# Side-chain swaps in a nanobody designed against mRNA (guanine-N(7))-methyltransferase

Our target was mRNA (guanine-N(7))-methyltransferase from Bilateria.

Target sequence: MWQRWRLTEMEKRADSTKDLLSSKYSDPDTRFDICSCQFVYHYSFETYEQADMMLKNACGNLSPGGYFIGTTPNSFELVKRLEASETNSFGNDVYNVKFEKKGEYPLFGCKYDFHLEEVVDVPEFLVYFPLLEEMAKKHGMKLVYKMTFREFYEEKIKNEEHKMLLRRMQALEPYSTFGDSRLASDKPDDYEHAKEFIKDGKAKLPLGTLSKSEWEATSIYLVFAFEKQL

Starting nanobody, numbered sequentially along the chain: ELQLVESGGGLVQAGGSLTVSCAASGSIASIDNMGWSRQAPGKERELVAEIYSNGPTFYADTVKGRFTISRDNAKNTLYLQMNSLKPEDTAMYYCAAKRFNIVEYSATEYWGQGTQVTVSG

A model of the two together, with the target as the first chain:
């Protein structure tokens, strides 16, 4: 028996936090099996009402057993890095995060500026995941997993099919003992982790990796999935 | 250690009204979320209403439009106004408070011992 998955994606738009999206569907009884919210939920945590509307839009049209999946910055990691910084900002050559001040982290409206190369330079809001989980329960959702990007990567590369997908996407940089112009960083120190990994001679070259600075940036994020209960 | 003590429960006729109160032993100004849960005989405890420190409220569908939650930070007291009461609202009503700590990535919950509400007729 085979199954078809009905999918919807949530994009960065103000109306997903302010408007009931189902009111705009041509069939108001439209249902989905998966709602995907990649890199956008954290714009909704300005107010309770916006975060709740976003959940209503993500979860309200899911069939029982359907999934709300997504990615968002990990508030624990952001606060940890901020508290370790001597200023109200932290980052590297790839990214920068700046808060208005340290030490005060309201549950809603905890604004920070996130800059990632040429991609993002807009306000974001901390998503305190235990609170998101509690709010999601009120929409009939149960958390089924939460992983950092690093944990997700390490777990999924154990499967050969997933490794081949990464290669086809060209998601990783080809590191070898001789320089390669396809590396994102020209700083040799940015690949010390890769150099150490290949020292014993067992790894196949070129080794797929990211620069140290890129790994630090991606390690901010987490992956989550909630399941719609009956 | 914050202590919560409910009061105001009792016997009321169907269609009647009742206010239950929850007195805290200390300041509730720093408490992020307070709420009421109830447990009827033979049933699991269910969330009834919540209020966040910045004002937003939540109500279970079974009580929406009939119940109103409020908190008075000056009196360190949480209230639940219950109107249009039904026999199925009969339960032990528990006050809860929750303090989140984003830095420590933790939450602390405080619970009262409950006050009985019985709706007859």
């Amino acid at each position: 028996m085979w199954q078809r998955w009905r999918l919807t994606e949530m994009e960065k738009r103000a109306d997903s936090t302010k408007d009931l999206l189902s009111s705009k569907y041509s069939d108001p009884d439209t249902r989905f099996d998966i709602c995907s919210c990649q890199f956008v939920y954290h714009y909704s945590f300005e107010t309770y009402e916006q975060a709740d509307m976003m959940l209503k839009n993500a979860c309200g049209n899911l069939s029982p057993g359907g999934y709300f999946i997504g990615t968002t910055p990990n508030s624990f990691e952001l606060v940890k890095r901020l508290e370790a910084s001597e200023t109200n900002s932290f980052g590297n050559d790839v990214y920068n995060v700046k808060f208005e001040k340290k030490g005060e982290y309201p549950l809603f409206g905890c604004k920070y500026d996130f800059h990632l190369e040429e991609v993002v330079d807009v306000p974001e809001f901390l998503v305190y995941f235990p609170l998101l989980e509690e709010m999601a329960k009120k929409h009939g959702m149960k958390l089924v997993y939460k992983m950092t990007f690093r944990e997700f990567y390490e777990e999924k590369i154990k499967n050969e099919e997933h490794k081949m997908l990464l290669r086809r996407m060209q998601a990783l940089e080809p590191y070898s003992t001789f320089g390669d112009s396809r590396l994102a960083s020209d700083k040799p120190d940015d690949y010390e982790h890769a150099k150490e990994f290949i020292k014993d001679g067992k790894a196949k070259l070129p080794l797929g990796t990211l620069s140290k600075s890129e790994w630090e940036a991606t390690s901010i994020y987490l992956v989550f999935a909630f399941e719609k209960q009956l | 250690e914050l202590q919560l003590v409910e009061s105001g429960g009792g016997l009321v006729q169907a269609g009647g009204s009742l206010t239950v109160s929850c007195a805290a032993s200390g300041s509730i100004a720093s408490i992020d979320n307070m709420g009421w849960s109830r447990q009827a005989p033979g049933k699991e405890r269910e969330l009834v209403a919540e209020i966040y420190s910045n004002g937003p409220t939540f109500y279970a569908d079974t009580v929406k439009g009939r119940f109103t939650i409020s908190r008075d930070n000056a009196k360190n007291t949480l209230y639940l106004q219950m109107n249009s009461l039904k026999p199925e609202d009969t339960a032990m009503y528990y006050c809860a408070a929750k303090r989140f700590n984003i830095v420590e990535y933790s939450a602390t919950e405080y619970w009262g011992q409950g006050t009985q509400v019985t709706v007859s007729g």

Every structure and outcome here was a computer prediction, untested by experiment.

## 1. Aspartate 32 to phenylalanine

The first candidate swapped aspartate 32 to phenylalanine in the binder's CDR1 loop, where the aspartate rested against target Leu107. The predicted outcome for engagement of the target was a large loss, so the starting design remained our baseline, the best so far. No reliable pose emerged. A neighbouring leucine might seem to invite a hydrophobic ring, but perhaps there was no room for one.

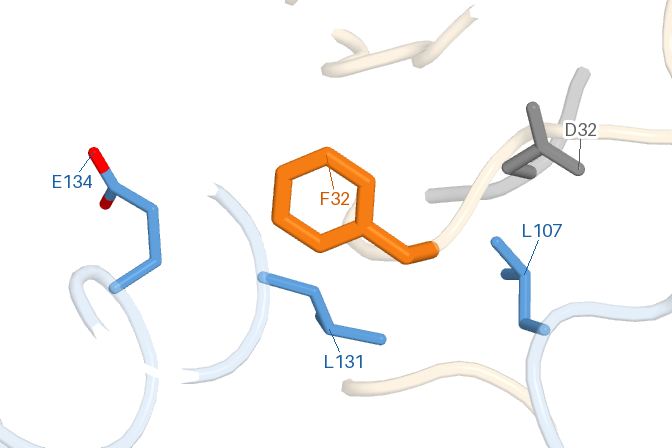
Aspartate 32 (old side chain, gray) to phenylalanine (new, orange), with target Leu107, Leu131 and Glu134 (blue). The close-ups each come from a single predicted structure, whose polar contacts are dashed; the discussion ignores those that don't recur across predictions.

## 2. Phenylalanine 58 to methionine

Next came phenylalanine 58 to methionine in CDR2, where the ring lay against target Lys138. Our model estimated that this sharply diminished binding. It could not place the binder with confidence, possibly because a flat ring supported the lysine's hydrocarbon stem better than a flexible chain did.

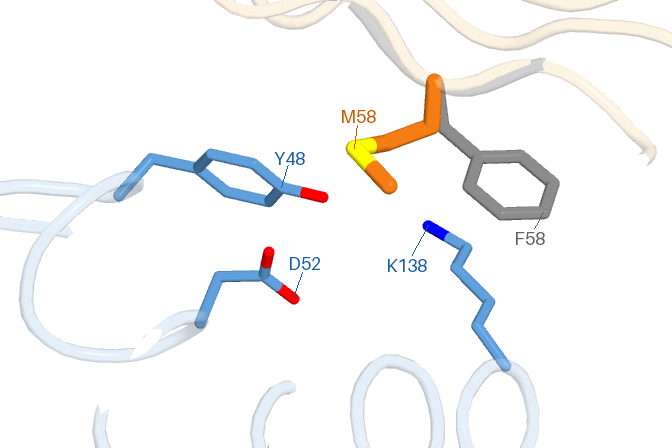
Phenylalanine 58 to methionine, overlaid on the baseline pose, with target Tyr48, Asp52 and Lys138.

## 3. Serine 106 to threonine, alanine 107 to methionine

This candidate paired serine 106 to threonine with alanine 107 to methionine in CDR3. The serine made a backbone hydrogen bond to target Tyr128, which the alanine only grazed. The predicted consequence was strengthened binding, and both swaps entered the baseline.

Threonine kept the bond, methionine brushed target Tyr128 and Glu134, and binder Ile102 gained contact with target Leu126. The loop may have settled more snugly, though we could credit neither swap alone.

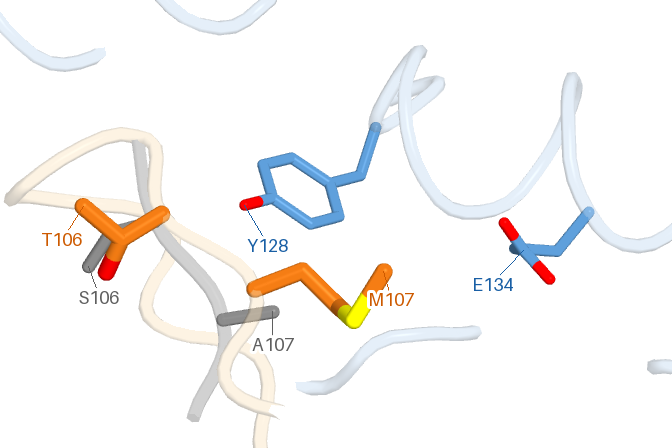
Serine 106 to threonine and alanine 107 to methionine, with target Tyr128 and Glu134.

## 4. Tyrosine 52 to lysine

Back in CDR2, tyrosine 52 to lysine replaced a residue that nestled against target Tyr48, Phe108 and Leu131 and hydrogen-bonded to Lys138. For engagement of the target, the computed outcome was a large loss. There was no dependable pose to inspect, but the swap plausibly cost aromatic packing while bringing two positive charges together.

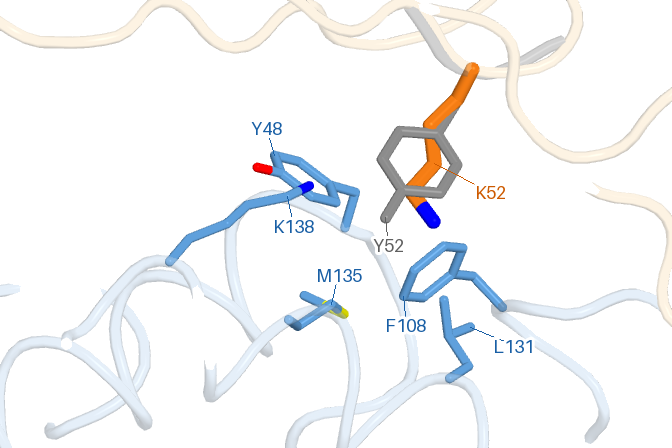
Tyrosine 52 to lysine, overlaid on the baseline pose, with target Tyr48, Phe108, Leu131 and Lys138.

## 5. Valine 103 to glycine

Valine 103 to glycine removed a CDR3 side chain that leaned on target Val79 and Tyr105. Our model estimated that binding fell steeply. The binder's placement became uncertain. Glycine offers almost no hydrophobic surface and loosens a backbone, and either effect could have mattered.

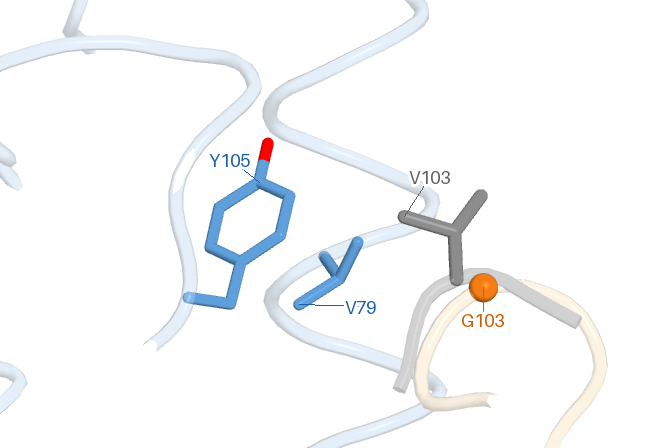
Valine 103 to glycine, with target Val79 and Tyr105.

## 6. Isoleucine 102 to valine, methionine 107 to tyrosine

Here isoleucine 102 to valine came with methionine 107 to tyrosine. The isoleucine touched target Val79, Tyr105, Leu107, Leu126 and Tyr128, while the methionine skimmed Tyr128 and Glu134. The modelled consequence was greatly weakened binding, with no trustworthy pose. Valine may have underfilled the hydrophobic patch, or tyrosine may have crowded its edge.

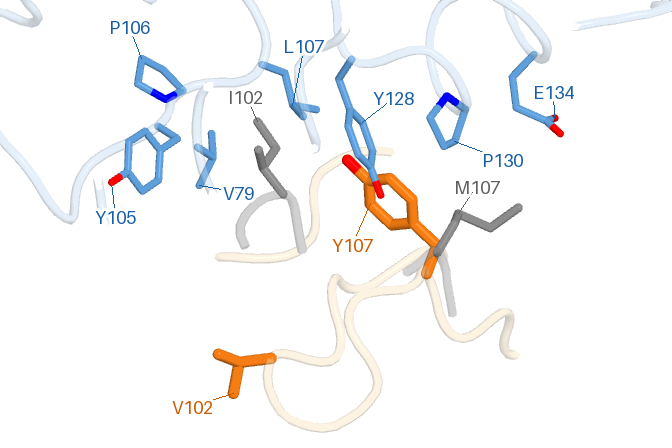
Isoleucine 102 to valine and methionine 107 to tyrosine, overlaid on the baseline pose, with target Val79, Tyr105, Leu107, Tyr128 and Glu134.

## 7. Tyrosine 52 to phenylalanine

Tyrosine 52 to phenylalanine removed just the hydroxyl from the residue that bonded to target Lys138 and sat among Tyr48, Phe108 and Leu131. The predicted outcome for engagement was a loss, though a smaller one than with lysine.

The ring kept all three packing partners, but the hydrogen bond disappeared, as did binder Ile102's contact with target Leu126. That suggested the ring did only part of tyrosine's job.

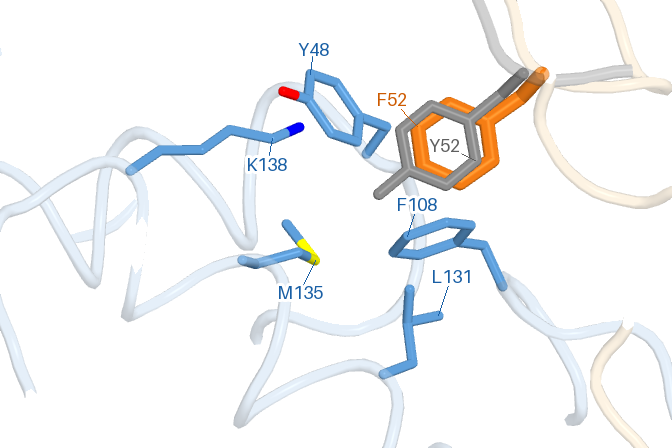
Tyrosine 52 to phenylalanine, with target Tyr48, Phe108, Leu131 and Lys138.

## 8. Asparagine 101 to serine

Asparagine 101 to serine altered a CDR3 residue with a backbone hydrogen bond to target Tyr128. Our model estimated that binding was about the same, and the baseline kept asparagine. Serine made the same bond, which presumably depended little on the side chain.

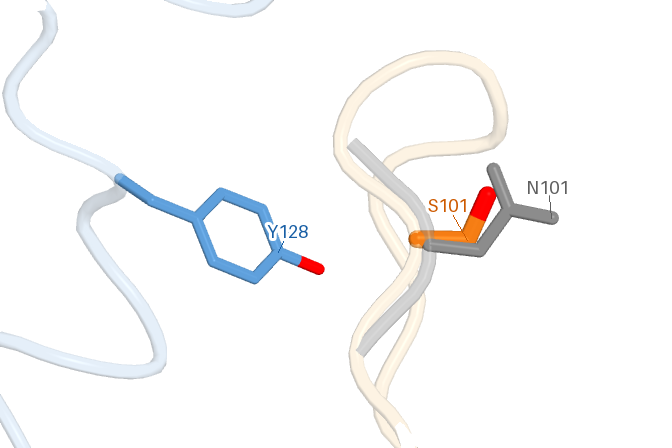
Asparagine 101 to serine, with target Tyr128.

## 9. Phenylalanine 100 to leucine

One position earlier, phenylalanine 100 to leucine replaced a ring lying against target Leu107, Tyr128 and Leu131. The expected consequence was much weaker binding, and no convincing pose appeared. Leucine is hydrophobic too, but its shorter, forked shape may not have spanned the patch.

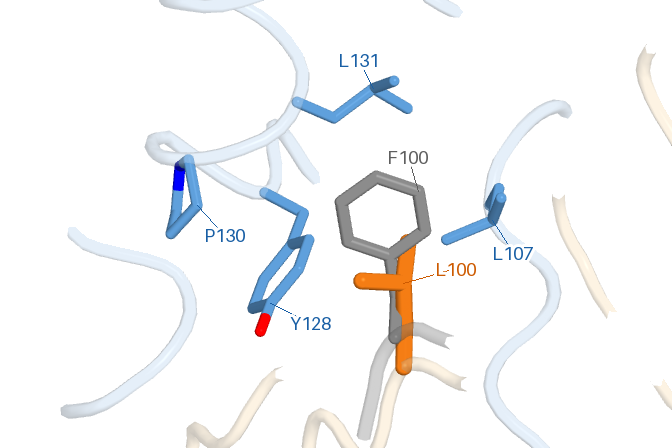
Phenylalanine 100 to leucine, with target Leu107, Tyr128, Pro130 and Leu131.

## 10. Proline 56 to serine, phenylalanine 100 to methionine

This candidate combined proline 56 to serine, in CDR2, with phenylalanine 100 to methionine. The proline touched target Tyr48, and the ring touched Leu107, Tyr128 and Leu131. The computed outcome for engagement was an improvement, and both swaps were carried forward.

Both new residues kept the same partners, so the contacts did not explain the gain. Unbranched methionine may have reached where leucine could not, or serine may have relaxed CDR2.

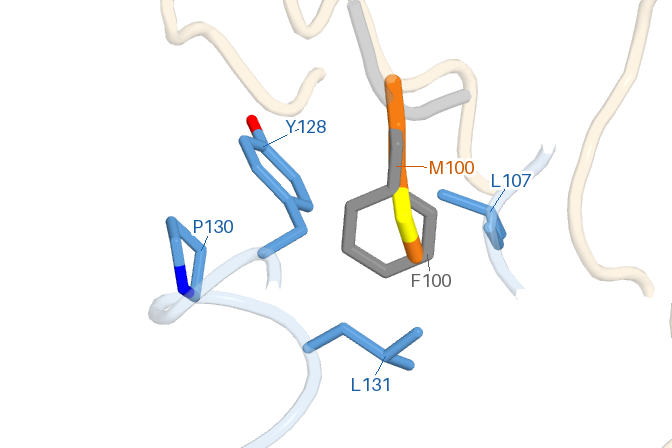
Phenylalanine 100 to methionine, with target Leu107, Tyr128, Pro130 and Leu131.

## 11. Tyrosine 52 to valine

On this baseline came tyrosine 52 to valine. The tyrosine still met target Tyr48, Phe108 and Leu131 and bonded to Lys138. Our model estimated that the swap greatly diminished binding, leaving the pose unresolved. Valine was probably too short for those neighbours, and like phenylalanine it lacked the hydroxyl.

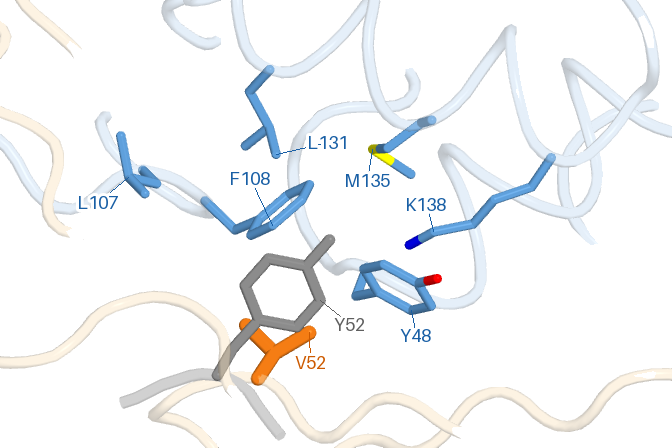
Tyrosine 52 to valine, with target Tyr48, Phe108, Leu131 and Lys138.

## 12. Aspartate 32 to tyrosine, threonine 106 to leucine

Aspartate 32 to tyrosine arrived with threonine 106 to leucine. The aspartate contacted target Leu107, and the threonine made its backbone bond to Tyr128. The predicted consequence was severely weakened binding, without a reliable pose. A ring at binder position 32 echoed the first candidate, although the leucine could also have disturbed CDR3.

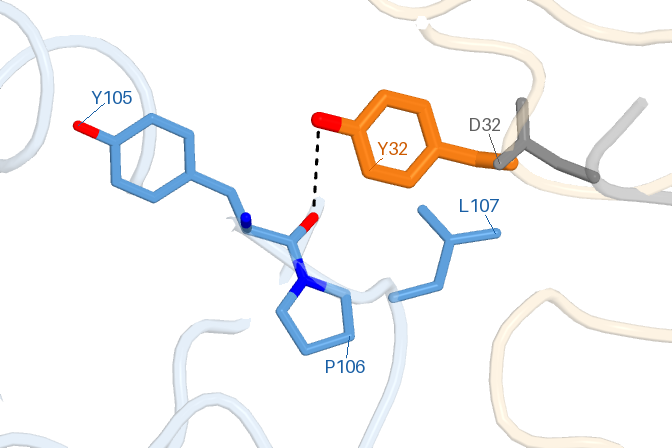
Aspartate 32 to tyrosine, with target Tyr105, Pro106 and Leu107.

## 13. Aspartate 32 to asparagine, tyrosine 52 to phenylalanine

Then came aspartate 32 to asparagine with tyrosine 52 to phenylalanine. The aspartate adjoined target Leu107, while the tyrosine engaged Tyr48, Phe108, Leu131 and Lys138. The modelled outcome for engagement was a large loss, and the binder could not be placed securely.

Phenylalanine alone had cost less, hinting that the aspartate's charge mattered. That comparison, however, came from an earlier baseline.

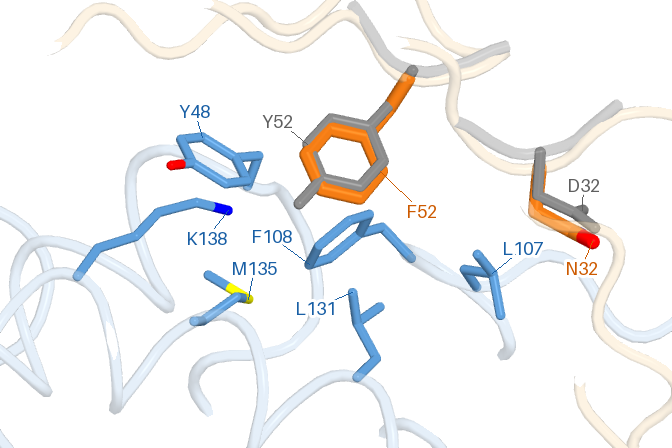
Aspartate 32 to asparagine and tyrosine 52 to phenylalanine, with target Tyr48, Leu107, Phe108, Leu131 and Lys138.

## 14. Phenylalanine 58 to leucine, methionine 100 to phenylalanine

Phenylalanine 58 to leucine was joined by methionine 100 to phenylalanine. The old ring rested on target Lys138, and the methionine on Leu107, Tyr128 and Leu131. Our model estimated that binding dropped sharply, and it offered no credible pose. Earlier baselines had accommodated Phe100, so suspicion fell on losing the ring at 58, as in the second candidate, but the swaps were not separated.

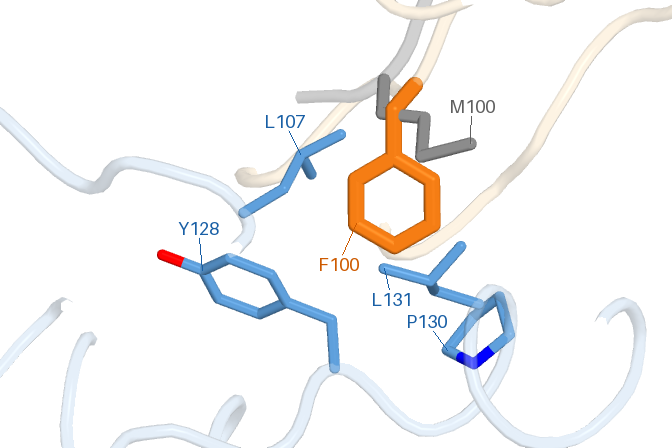
Methionine 100 to phenylalanine, with target Leu107, Tyr128, Pro130 and Leu131.

## 15. Asparagine 54 to glutamine

Asparagine 54 to glutamine lengthened a CDR2 side chain that just reached target Phe108. The predicted consequence was strengthened binding, and this became the baseline. Glutamine lightly touched both target Tyr48 and Phe108. Its reach may have helped, though such faint contacts hardly explained the gain.

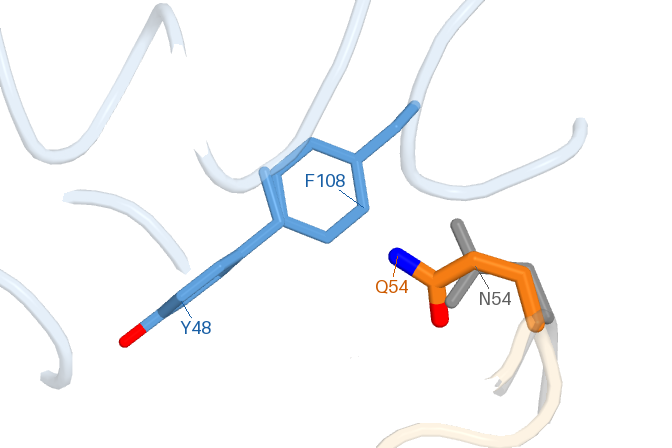
Asparagine 54 to glutamine, with target Tyr48 and Phe108.

## 16. Serine 56 to lysine, methionine 107 to threonine

This candidate coupled serine 56 to lysine with methionine 107 to threonine. By now the serine touched target Tyr48 and hydrogen-bonded to Glu49, while the methionine lay against Pro130 and Glu134. The computed outcome for engagement was a large loss, so the baseline stood.

Lysine formed a salt bridge with target Glu49, threonine hydrogen-bonded to target Tyr128, and binder Lys98 gained packing against target Glu134. Yet binder Tyr52 lost its contact with target Phe108 and its bond to Lys138. The new interactions apparently could not repay that disturbance and the lost methionine packing.

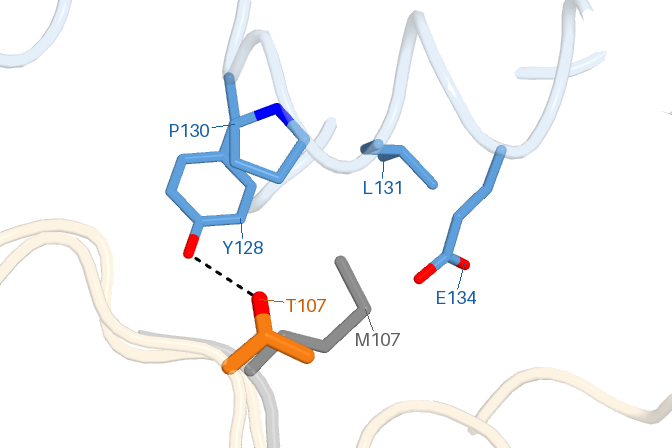
Methionine 107 to threonine, with target Tyr128, Pro130, Leu131 and Glu134.

## What the predictions favored

Candidate 15 was the best overall, with far better predicted binding than the start and a moderately confident interface. It carried asparagine 54 to glutamine, proline 56 to serine, phenylalanine 100 to methionine, serine 106 to threonine and alanine 107 to methionine.

Final sequence: ELQLVESGGGLVQAGGSLTVSCAASGSIASIDNMGWSRQAPGKERELVAEIYSQGSTFYADTVKGRFTISRDNAKNTLYLQMNSLKPEDTAMYYCAAKRMNIVEYTMTEYWGQGTQVTVSG

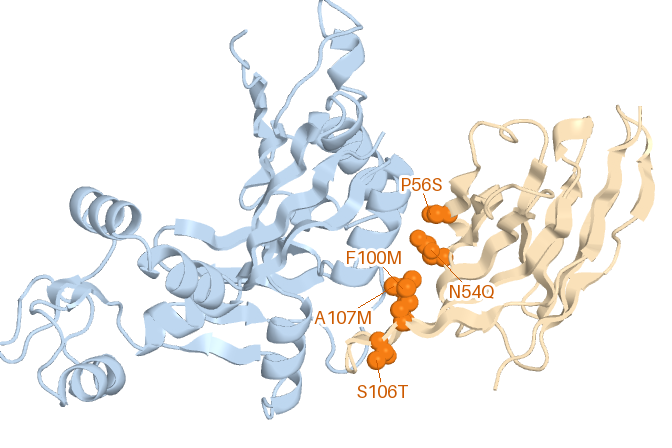
The final complex, with the target pale blue, the binder pale orange and side chains differing from the start as orange spheres.

So what did this target want? In CDR2, the predictions favored tyrosine at 52, with its ring against target Tyr48, Phe108 and Leu131 and its hydroxyl at Lys138. They also favored phenylalanine at 58 against that same lysine, and glutamine at 54.

In CDR3, they favored hydrophobic Met100, Ile102 and Val103 over the target patch around Val79, Tyr105, Leu107 and Tyr128. The binder's Met100 was supported only together with Ser56, and its Thr106 only with Met107. Binder Glu50 and Lys98 formed salt bridges to target Lys138 and Glu134, respectively, but were never varied.

The predictions argued against replacing the binder's Asp32, especially with a ring, giving up Tyr52 or Phe58, placing leucine at 100, or stripping the side chain from 103. Above all, they favored preserving this closely fitted packing, even when a swap offered a new salt bridge.